Target: caspase 8, with the sequence MDFSRNLYDIGEQLDSEDLASLKFLSLDYIPQRKQEPIKDALMLFQRLQEKRMLEESNLSFLKELLFRINRLDLLITYLNTRKEEMERELQTPGRAQISAYSFSPP

Starting nanobody (numbered sequentially, not by an antibody scheme): ELQLVESGGGLVQAGGSLTVSCAASGFTLSDNLNGWSRQAPGKERELVAYITRSGRTNYEDTVKGRFTISRDNAKNTLYLQMNSLKPEDTAMYYCARADVDDGGYIYWGQGTQVTVSG

Predicted complex (target, then binder):
Amino acid sequence: MDFSRNLYDIGEQLDSEDLASLKFLSLDYIPQRKQEPIKDALMLFQRLQEKRMLEESNLSFLKELLFRINRLDLLITYLNTRKEEMERELQTPGRAQISAYSFSPP
Amino acid sequence: ELQLVESGGGLVQAGGSLTVSCAASGFTLSDNLNGWSRQAPGKERELVAYITRSGRTNYEDTVKGRFTISRDNAKNTLYLQMNSLKPEDTAMYYCARADVDDGGYIYWGQGTQVTVSG
Repeated sequence: MDFSRNLYDIGEQLDSEDLASLKFLSLDYIPQRKQEPIKDALMLFQRLQEKRMLEESNLSFLKELLFRINRLDLLITYLNTRKEEMERELQTPGRAQISAYSFSPP
Repeated sequence: ELQLVESGGGLVQAGGSLTVSCAASGFTLSDNLNGWSRQAPGKERELVAYITRSGRTNYEDTVKGRFTISRDNAKNTLYLQMNSLKPEDTAMYYCARADVDDGGYIYWGQGTQVTVSG
């Protein structure tokens, strides 16, 4: 599956409420002042790629975002990831959680 | 004019509880996403919690299980119930509205100070 095409397709499926949710969830990584020019999901994904939080080899943060906004359909369709897989990943004690690798905003 | 006015902040001992409120005027809270963020001195503003138009909630990991966001649509008021408070929760707490029709642009209130001692 083409990484760039998958991001484009995911971004086209995210509605305005999804974008607002993603912006709230991204405040820890992209400060409000740097979020102001972000007007759609594709721009948000570009910013995450610039921060190395979204790469072809590292989709974990994108998966967490989609799970948290309840877009399980996008997880299955474009990222081949089931709800139960995310539930185990985010709730496994004793392992580094995806959020434990969160980056402080620059 | 659109306004978000926070209240209910104060000084509380570690382990204690506090509820902060946000009264909205000029718009209906349930037509947009609403949230709470906080900012400690010298730090960037960070998300605490948000609630969607349908009522689904999201919490920052360090407050899960301790904080509860809720909305009273009849009073057009957003709440954050904070339990098991820690000194690290000390911050200015800001109410937020994310405008779903304007790319998720976030409007903020003036904030209410929460100080946790001990």

All structures and binding effects below were computed, and none was measured in the laboratory.

## Candidate 1: Val100Lys

Val100Lys changed a CDR3 residue that lay against target Glu17 and made a backbone hydrogen bond to target Ser16. Predicted affinity fell sharply, and no reliable binding pose emerged. Lysine might seem a natural partner for the glutamate, but its long side chain may not fit here.

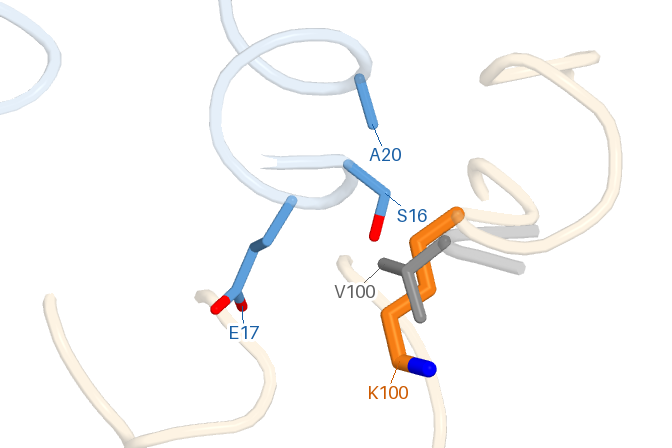
Val100Lys near target Ser16, Glu17 and Ala20, with the old side chain in gray, the new one in orange and target residues in blue. Here and below, any dashes link polar atoms that lie close in one sampled model; a bond that most other predictions lack is treated as absent in the text.

## Candidate 2: Gly104Tyr

Gly104Tyr put a ring on a CDR3 glycine that only grazed target Ala20 and Lys23. The substitution was computed to be strongly unfavorable. The binder could no longer be placed with confidence, perhaps because the loop needs glycine's flexibility or has no room for a ring.

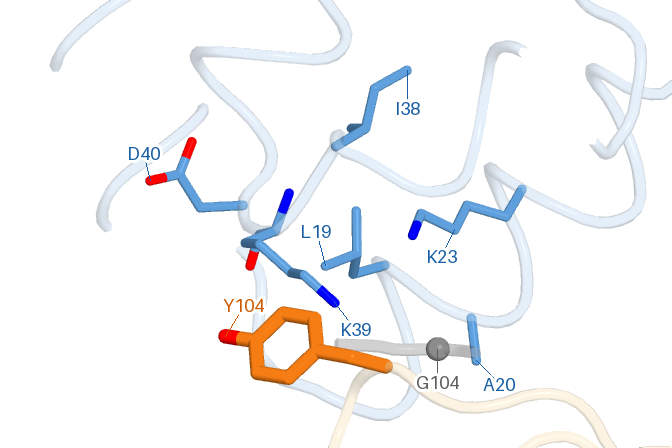
Gly104Tyr laid onto the earlier pose, near target Ala20, Lys23 and Lys39.

## Candidate 3: Arg56Tyr

Arg56Tyr replaced a CDR2 arginine resting on target Asn70. Predicted affinity was essentially unchanged, and arginine stayed. Tyrosine still met Asn70 in a shifted pose, suggesting that this contact does not require a positive charge.

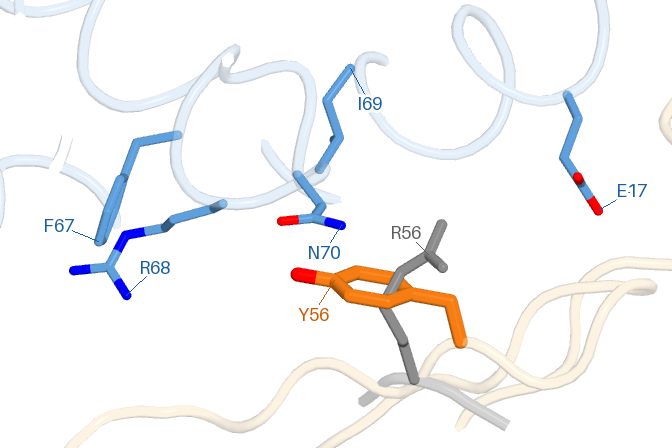
Arg56Tyr near target Arg68, Ile69 and Asn70.

## Candidate 4: Gly103Tyr

Gly103Tyr altered a CDR3 glycine whose backbone hydrogen-bonded to target Lys23. Predicted affinity rose, making this the best design so far. The backbone bond survived, and the ring settled against target Lys39. An aromatic face can cover the hydrocarbon stretch of a lysine, which probably explains the gain.

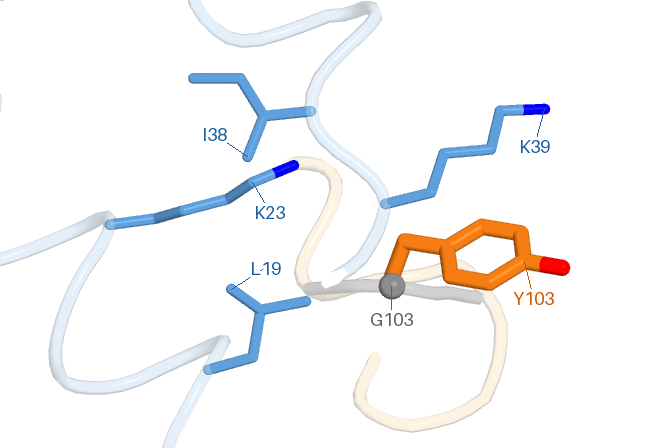
Gly103Tyr near target Lys23, Ile38 and Lys39.

## Candidate 5: Asn32Asp + Tyr50Phe + Ala98Val + Asp102Asn

Of the four binder residues changed, Tyr50 in CDR2 touched target Ser21, Phe24 and Leu25, and Ala98 in CDR3 touched Phe24. Asn32 and Asp102 had no lasting target contact. The combination was expected to enhance affinity, and all four substitutions were carried forward.

Phe50 kept the same partners, Val98 also reached target Ala20, and positions 32 and 102 remained unengaged. As the pose shifted, binder Trp108 met target Phe24 and binder Glu46 moved away from the like-charged target Asp28. A snugger nonpolar fit around Phe24 is plausible, but no single substitution can be credited.

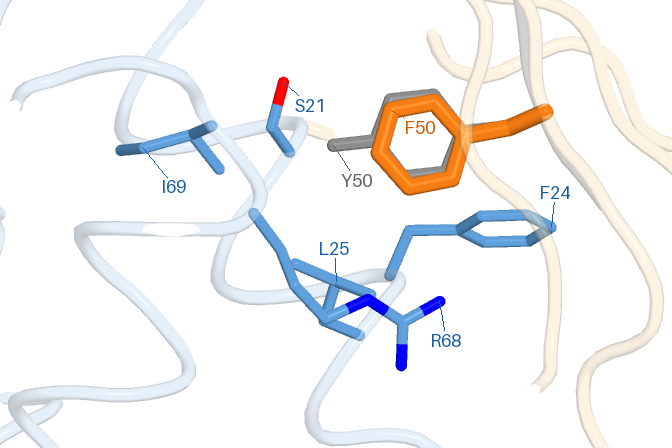
Tyr50Phe near target Ser21, Phe24 and Leu25.

## Candidate 6: Leu33Phe

Leu33Phe enlarged a CDR1 residue lying against target Ser21 and Phe24. It was computed to be unfavorable relative to the best design so far. The ring kept both contacts, but binder Phe50 lost target Ser21 and binder Val98 lost target Ala20. The extra bulk probably displaced its neighbors.

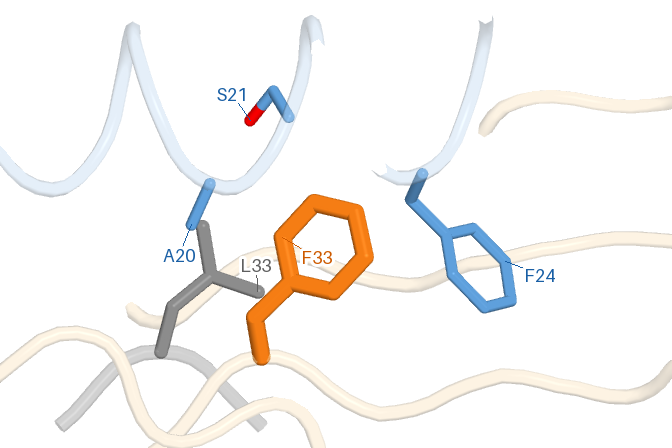
Leu33Phe near target Ala20, Ser21 and Phe24.

## Candidate 7: Val98Tyr

Val98Tyr replaced the CDR3 valine that contacted target Ala20 and Phe24. Predicted affinity fell steeply. Tyrosine kept Phe24, reached target Leu27 and hydrogen-bonded to target Gln35, but the pose moved and binder Arg53 lost its backbone bond and packing with target Glu17. The ring was probably too large to fit without disturbing the rest of the interface.

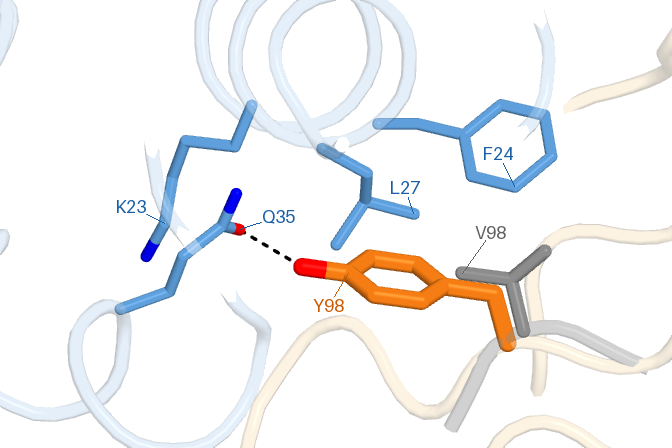
Val98Tyr near target Phe24, Leu27 and Gln35, with the old binder laid onto the new pose.

## Candidate 8: Ile106Ser

Ile106Ser changed a CDR3 residue that covered target Phe24 and Leu27 and made a backbone hydrogen bond to target Gln32. It was expected to reduce affinity greatly. Serine preserved the bond but lost both hydrophobic contacts, suggesting that a small polar group is a poor cover for this patch.

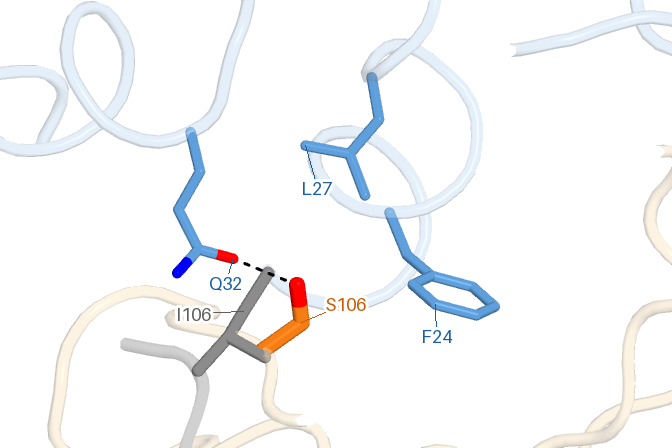
Ile106Ser near target Phe24, Leu27 and Gln32.

## Candidate 9: Asn58Gln

Asn58Gln lengthened a CDR2 residue that leaned on target Arg68 and hydrogen-bonded to its backbone and side chain. The change was computed to be about neutral and was not kept. Glutamine lost the side-chain bond, while in the shifted pose binder Asp61 gained a salt bridge to that arginine, possibly compensating.

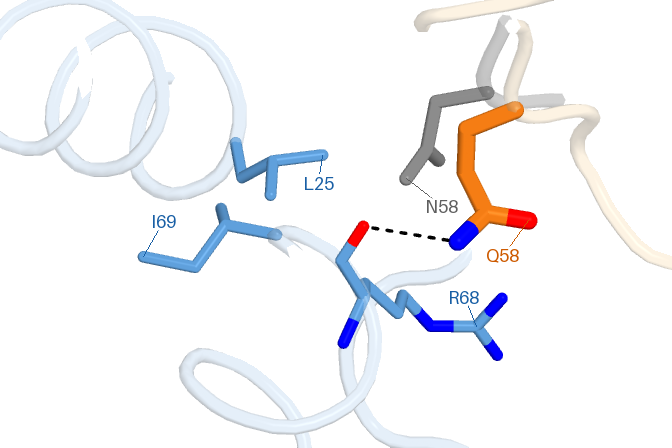
Asn58Gln near target Leu25, Arg68 and Ile69.

## Candidate 10: Phe50Arg + Asn58His + Tyr103Leu + Ile106Leu

All four binder residues engaged the target: Phe50 at Ser21, Phe24 and Leu25; Asn58 at Arg68; Tyr103 at Lys23 and Lys39; and Ile106 at Phe24, Leu27 and Gln32. Together the substitutions were computed to be highly unfavorable, leaving no dependable pose. Placing arginine's charge on a hydrophobic surface is one possible cause, though its effect was not isolated.

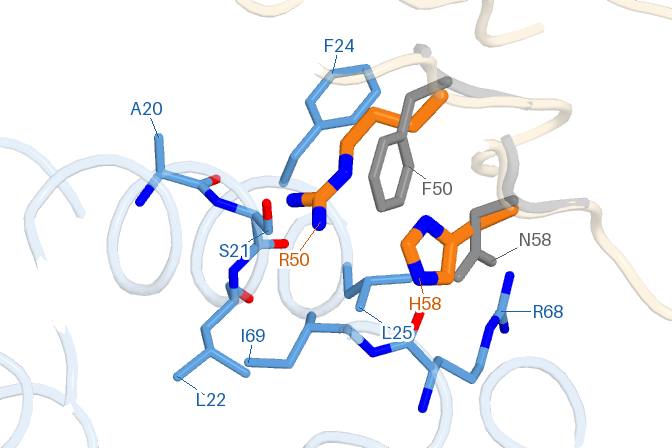
Phe50Arg + Asn58His laid onto the earlier pose, near target Phe24, Leu25 and Arg68.

## Candidate 11: Ile106Ala

Ile106Ala trimmed the CDR3 side chain covering target Phe24 and Leu27. Predicted affinity fell. Alanine only brushed target Gln32, and binder Trp108 lost its hydrogen bond to that residue. As with serine, lost hydrophobic packing was the likely cause, and alanine's nonpolar character may explain the milder penalty.

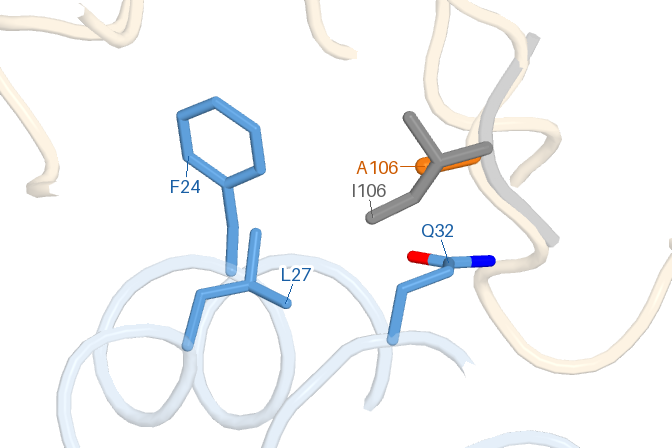
Ile106Ala near target Phe24, Leu27 and Gln32.

## Candidate 12: Val98Arg

Val98Arg put a long, charged side chain where valine met target Ala20 and Phe24. It was expected to reduce affinity severely, and no trustworthy pose was found. Taken with the tyrosine result, this suggests a confined site suited to a small nonpolar residue.

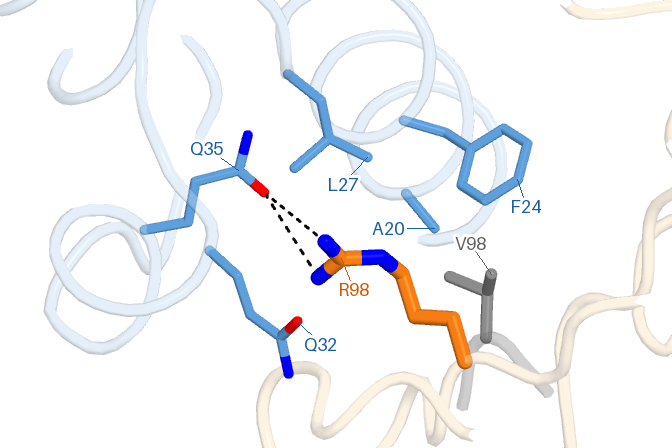
Val98Arg near target Ala20, Phe24 and Leu27.

## Candidate 13: Tyr59Asp

Tyr59Asp changed a CDR2 residue that made a backbone hydrogen bond to target Arg68. It was computed to be favorable, and this candidate became the best design so far.

Asp59 itself had no steady target contact, but the pose shifted. Binder Leu33 traded target Phe24 for Glu17 and Ala20, binder Leu47 gained a backbone bond to target Ser99, and binder Asn58 gave up its bonds to Arg68. The benefit was presumably indirect, and the contacts do not show why aspartate caused the move.

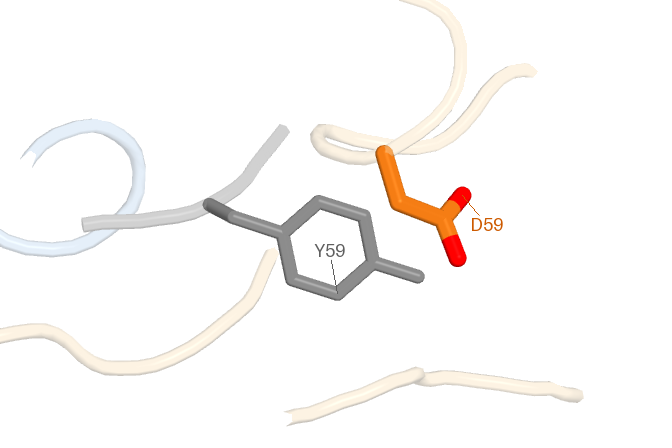
Tyr59Asp with the old binder laid onto the new pose and no target residue close enough to draw.

## Candidate 14: Val100Tyr

Val100Tyr enlarged the CDR3 valine that now sat against target Ser16 and Glu17. Predicted affinity fell. Tyrosine exchanged Ser16 for target Ala20, while binder Leu33 lost its hold on Glu17 and Ala20. Like the lysine result, this points to limited room for a longer side chain.

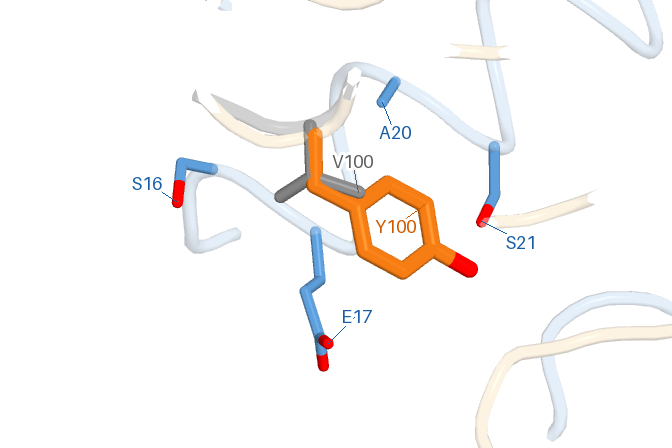
Val100Tyr near target Ser16, Glu17 and Ala20.

## Candidate 15: Phe50Leu

Phe50Leu removed the CDR2 ring contacting target Ser21, Phe24 and Leu25. Predicted affinity held roughly steady, and phenylalanine was retained. Leucine reached the same three residues, so hydrophobic coverage seems to matter more here than aromaticity.

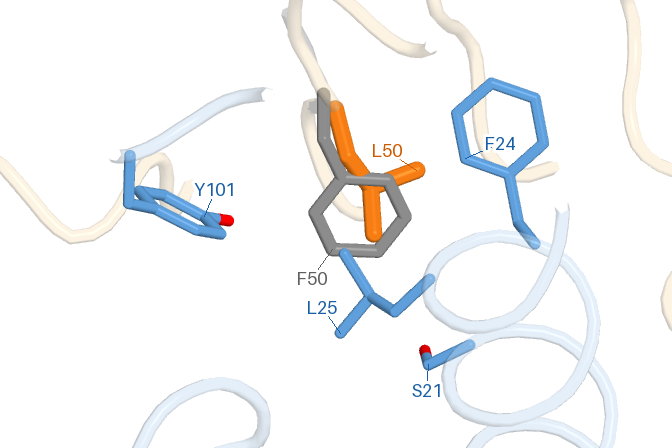
Phe50Leu near target Ser21, Phe24 and Leu25.

## Candidate 16: Asn58Gly + Asp59Tyr + Tyr103Gly + Ile106Val

Binder Asn58 now contacted target Ala100 and Tyr101, while Asp59 had no steady partner. Binder Tyr103 engaged target Lys23 and Lys39, and Ile106 met target Phe24, Leu27 and Gln32. The set was expected to reduce affinity markedly and gave no reliable pose. It undid two earlier gains and shortened two other contacting side chains, any of which may have contributed.

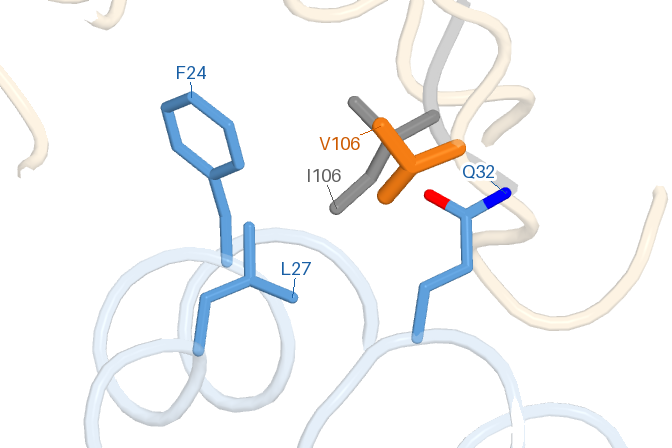
Ile106Val near target Phe24, Leu27 and Gln32.

## Candidate 17: Thr52Asn

Thr52Asn swapped a CDR2 residue that only skimmed target Glu17. No appreciable change in affinity was predicted, so threonine stayed. Asparagine made the same marginal contact, and probably neither contributes much.

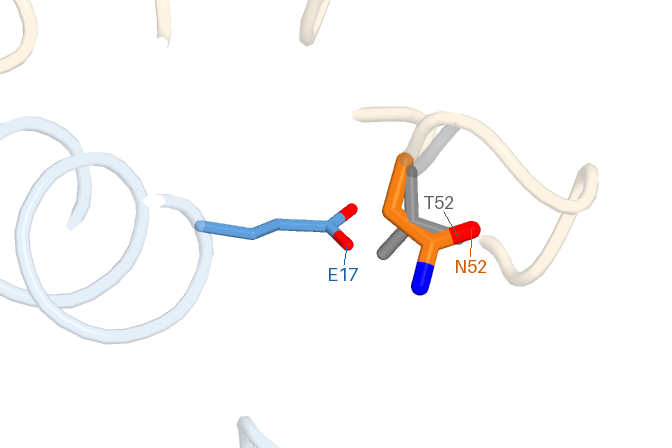
Thr52Asn near target Glu17.

## Candidate 18: Phe50Tyr + Asp59Tyr + Tyr103Gly + Tyr105Asn

Three reversions accompanied a change to CDR3 Tyr105, which rested on target Glu36. Binder Phe50 had covered target Ser21, Phe24 and Leu25, Tyr103 had lain on target Lys39, and Asp59 had no lasting contact. The combination was computed to be unfavorable.

In a shifted pose, Tyr50 kept its partners and Tyr59 had none. Gly103 retained only its backbone bond to target Lys23, and Asn105 left Glu36 to hydrogen-bond with Lys39. Losing two CDR3 rings or Asp59 could explain the result, but these effects cannot be separated.

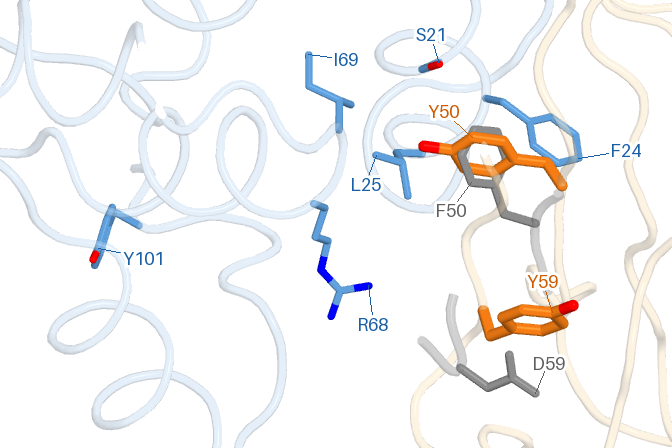
Phe50Tyr + Asp59Tyr, shown with target Phe24, Leu25, Arg68 and Tyr101.

## Candidate 19: Leu33Met

Leu33Met changed the CDR1 leucine that contacted target Glu17, Ala20 and Ser21. It was expected to reduce affinity. Methionine touched target Ser21 and Phe24 instead, binder Phe50 lost Ser21, and binder Arg53 lost its salt bridge to Glu17. As with phenylalanine, a longer side chain seems to have unsettled its neighbors.

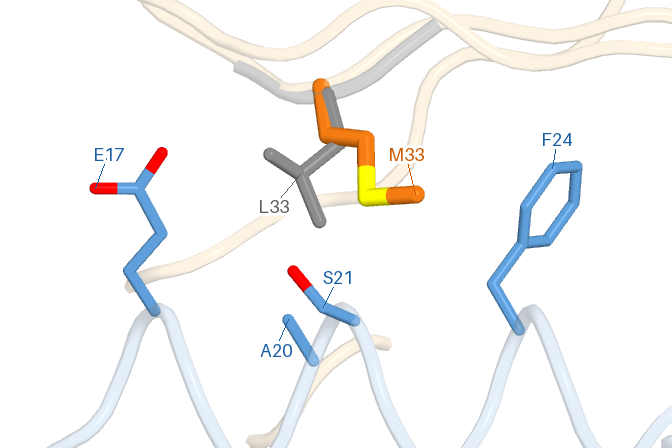
Leu33Met near target Glu17, Ala20, Ser21 and Phe24.

## The resulting design

The best design overall was candidate 13: ELQLVESGGGLVQAGGSLTVSCAASGFTLSDDLNGWSRQAPGKERELVAFITRSGRTNDEDTVKGRFTISRDNAKNTLYLQMNSLKPEDTAMYYCARVDVDNYGYIYWGQGTQVTVSG

It carried Asn32Asp + Tyr50Phe + Tyr59Asp + Ala98Val + Asp102Asn + Gly103Tyr. Its interface was modelled with confidence, and its predicted affinity was far above that of the starting nanobody.

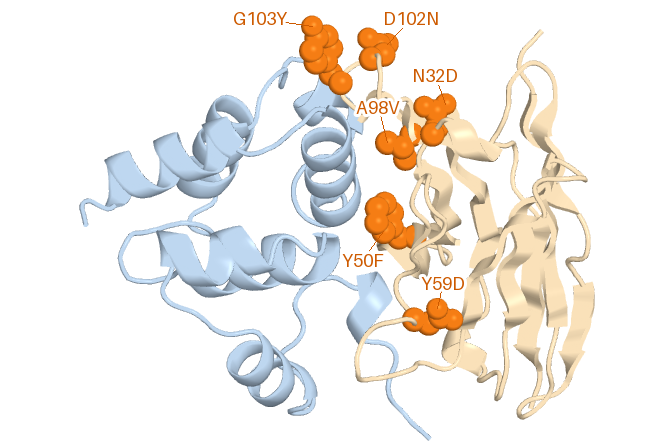
The final complex, with the target in pale blue, the binder in pale orange and side chains that differ from the start as orange spheres.

## What the target wants from a binder

The predictions favored a close hydrophobic fit over target Phe24, Leu25 and Leu27. On the binder, that meant a small nonpolar residue such as valine at 98, isoleucine at 106 and phenylalanine or leucine at 50, with framework Leu47 and Trp108 alongside. Near target Glu17, they favored keeping the compact, branched Leu33 and Val100, while binder Arg53 supplied a salt bridge.

Tyrosine was preferred at binder position 103, against target Lys39, and glycine at 104. Asp59 appeared to help indirectly, in a pose where the framework also met target Ser99, Ala100 and Phe103. Binder positions 52, 56 and 58 each tolerated the one substitution tried there alone.

The predictions argued against long or bulky side chains at 33, 98 and 100, a ring at 104, and serine or alanine at 106. Added bulk was most clearly favorable where it gained a contact and left the existing ones intact.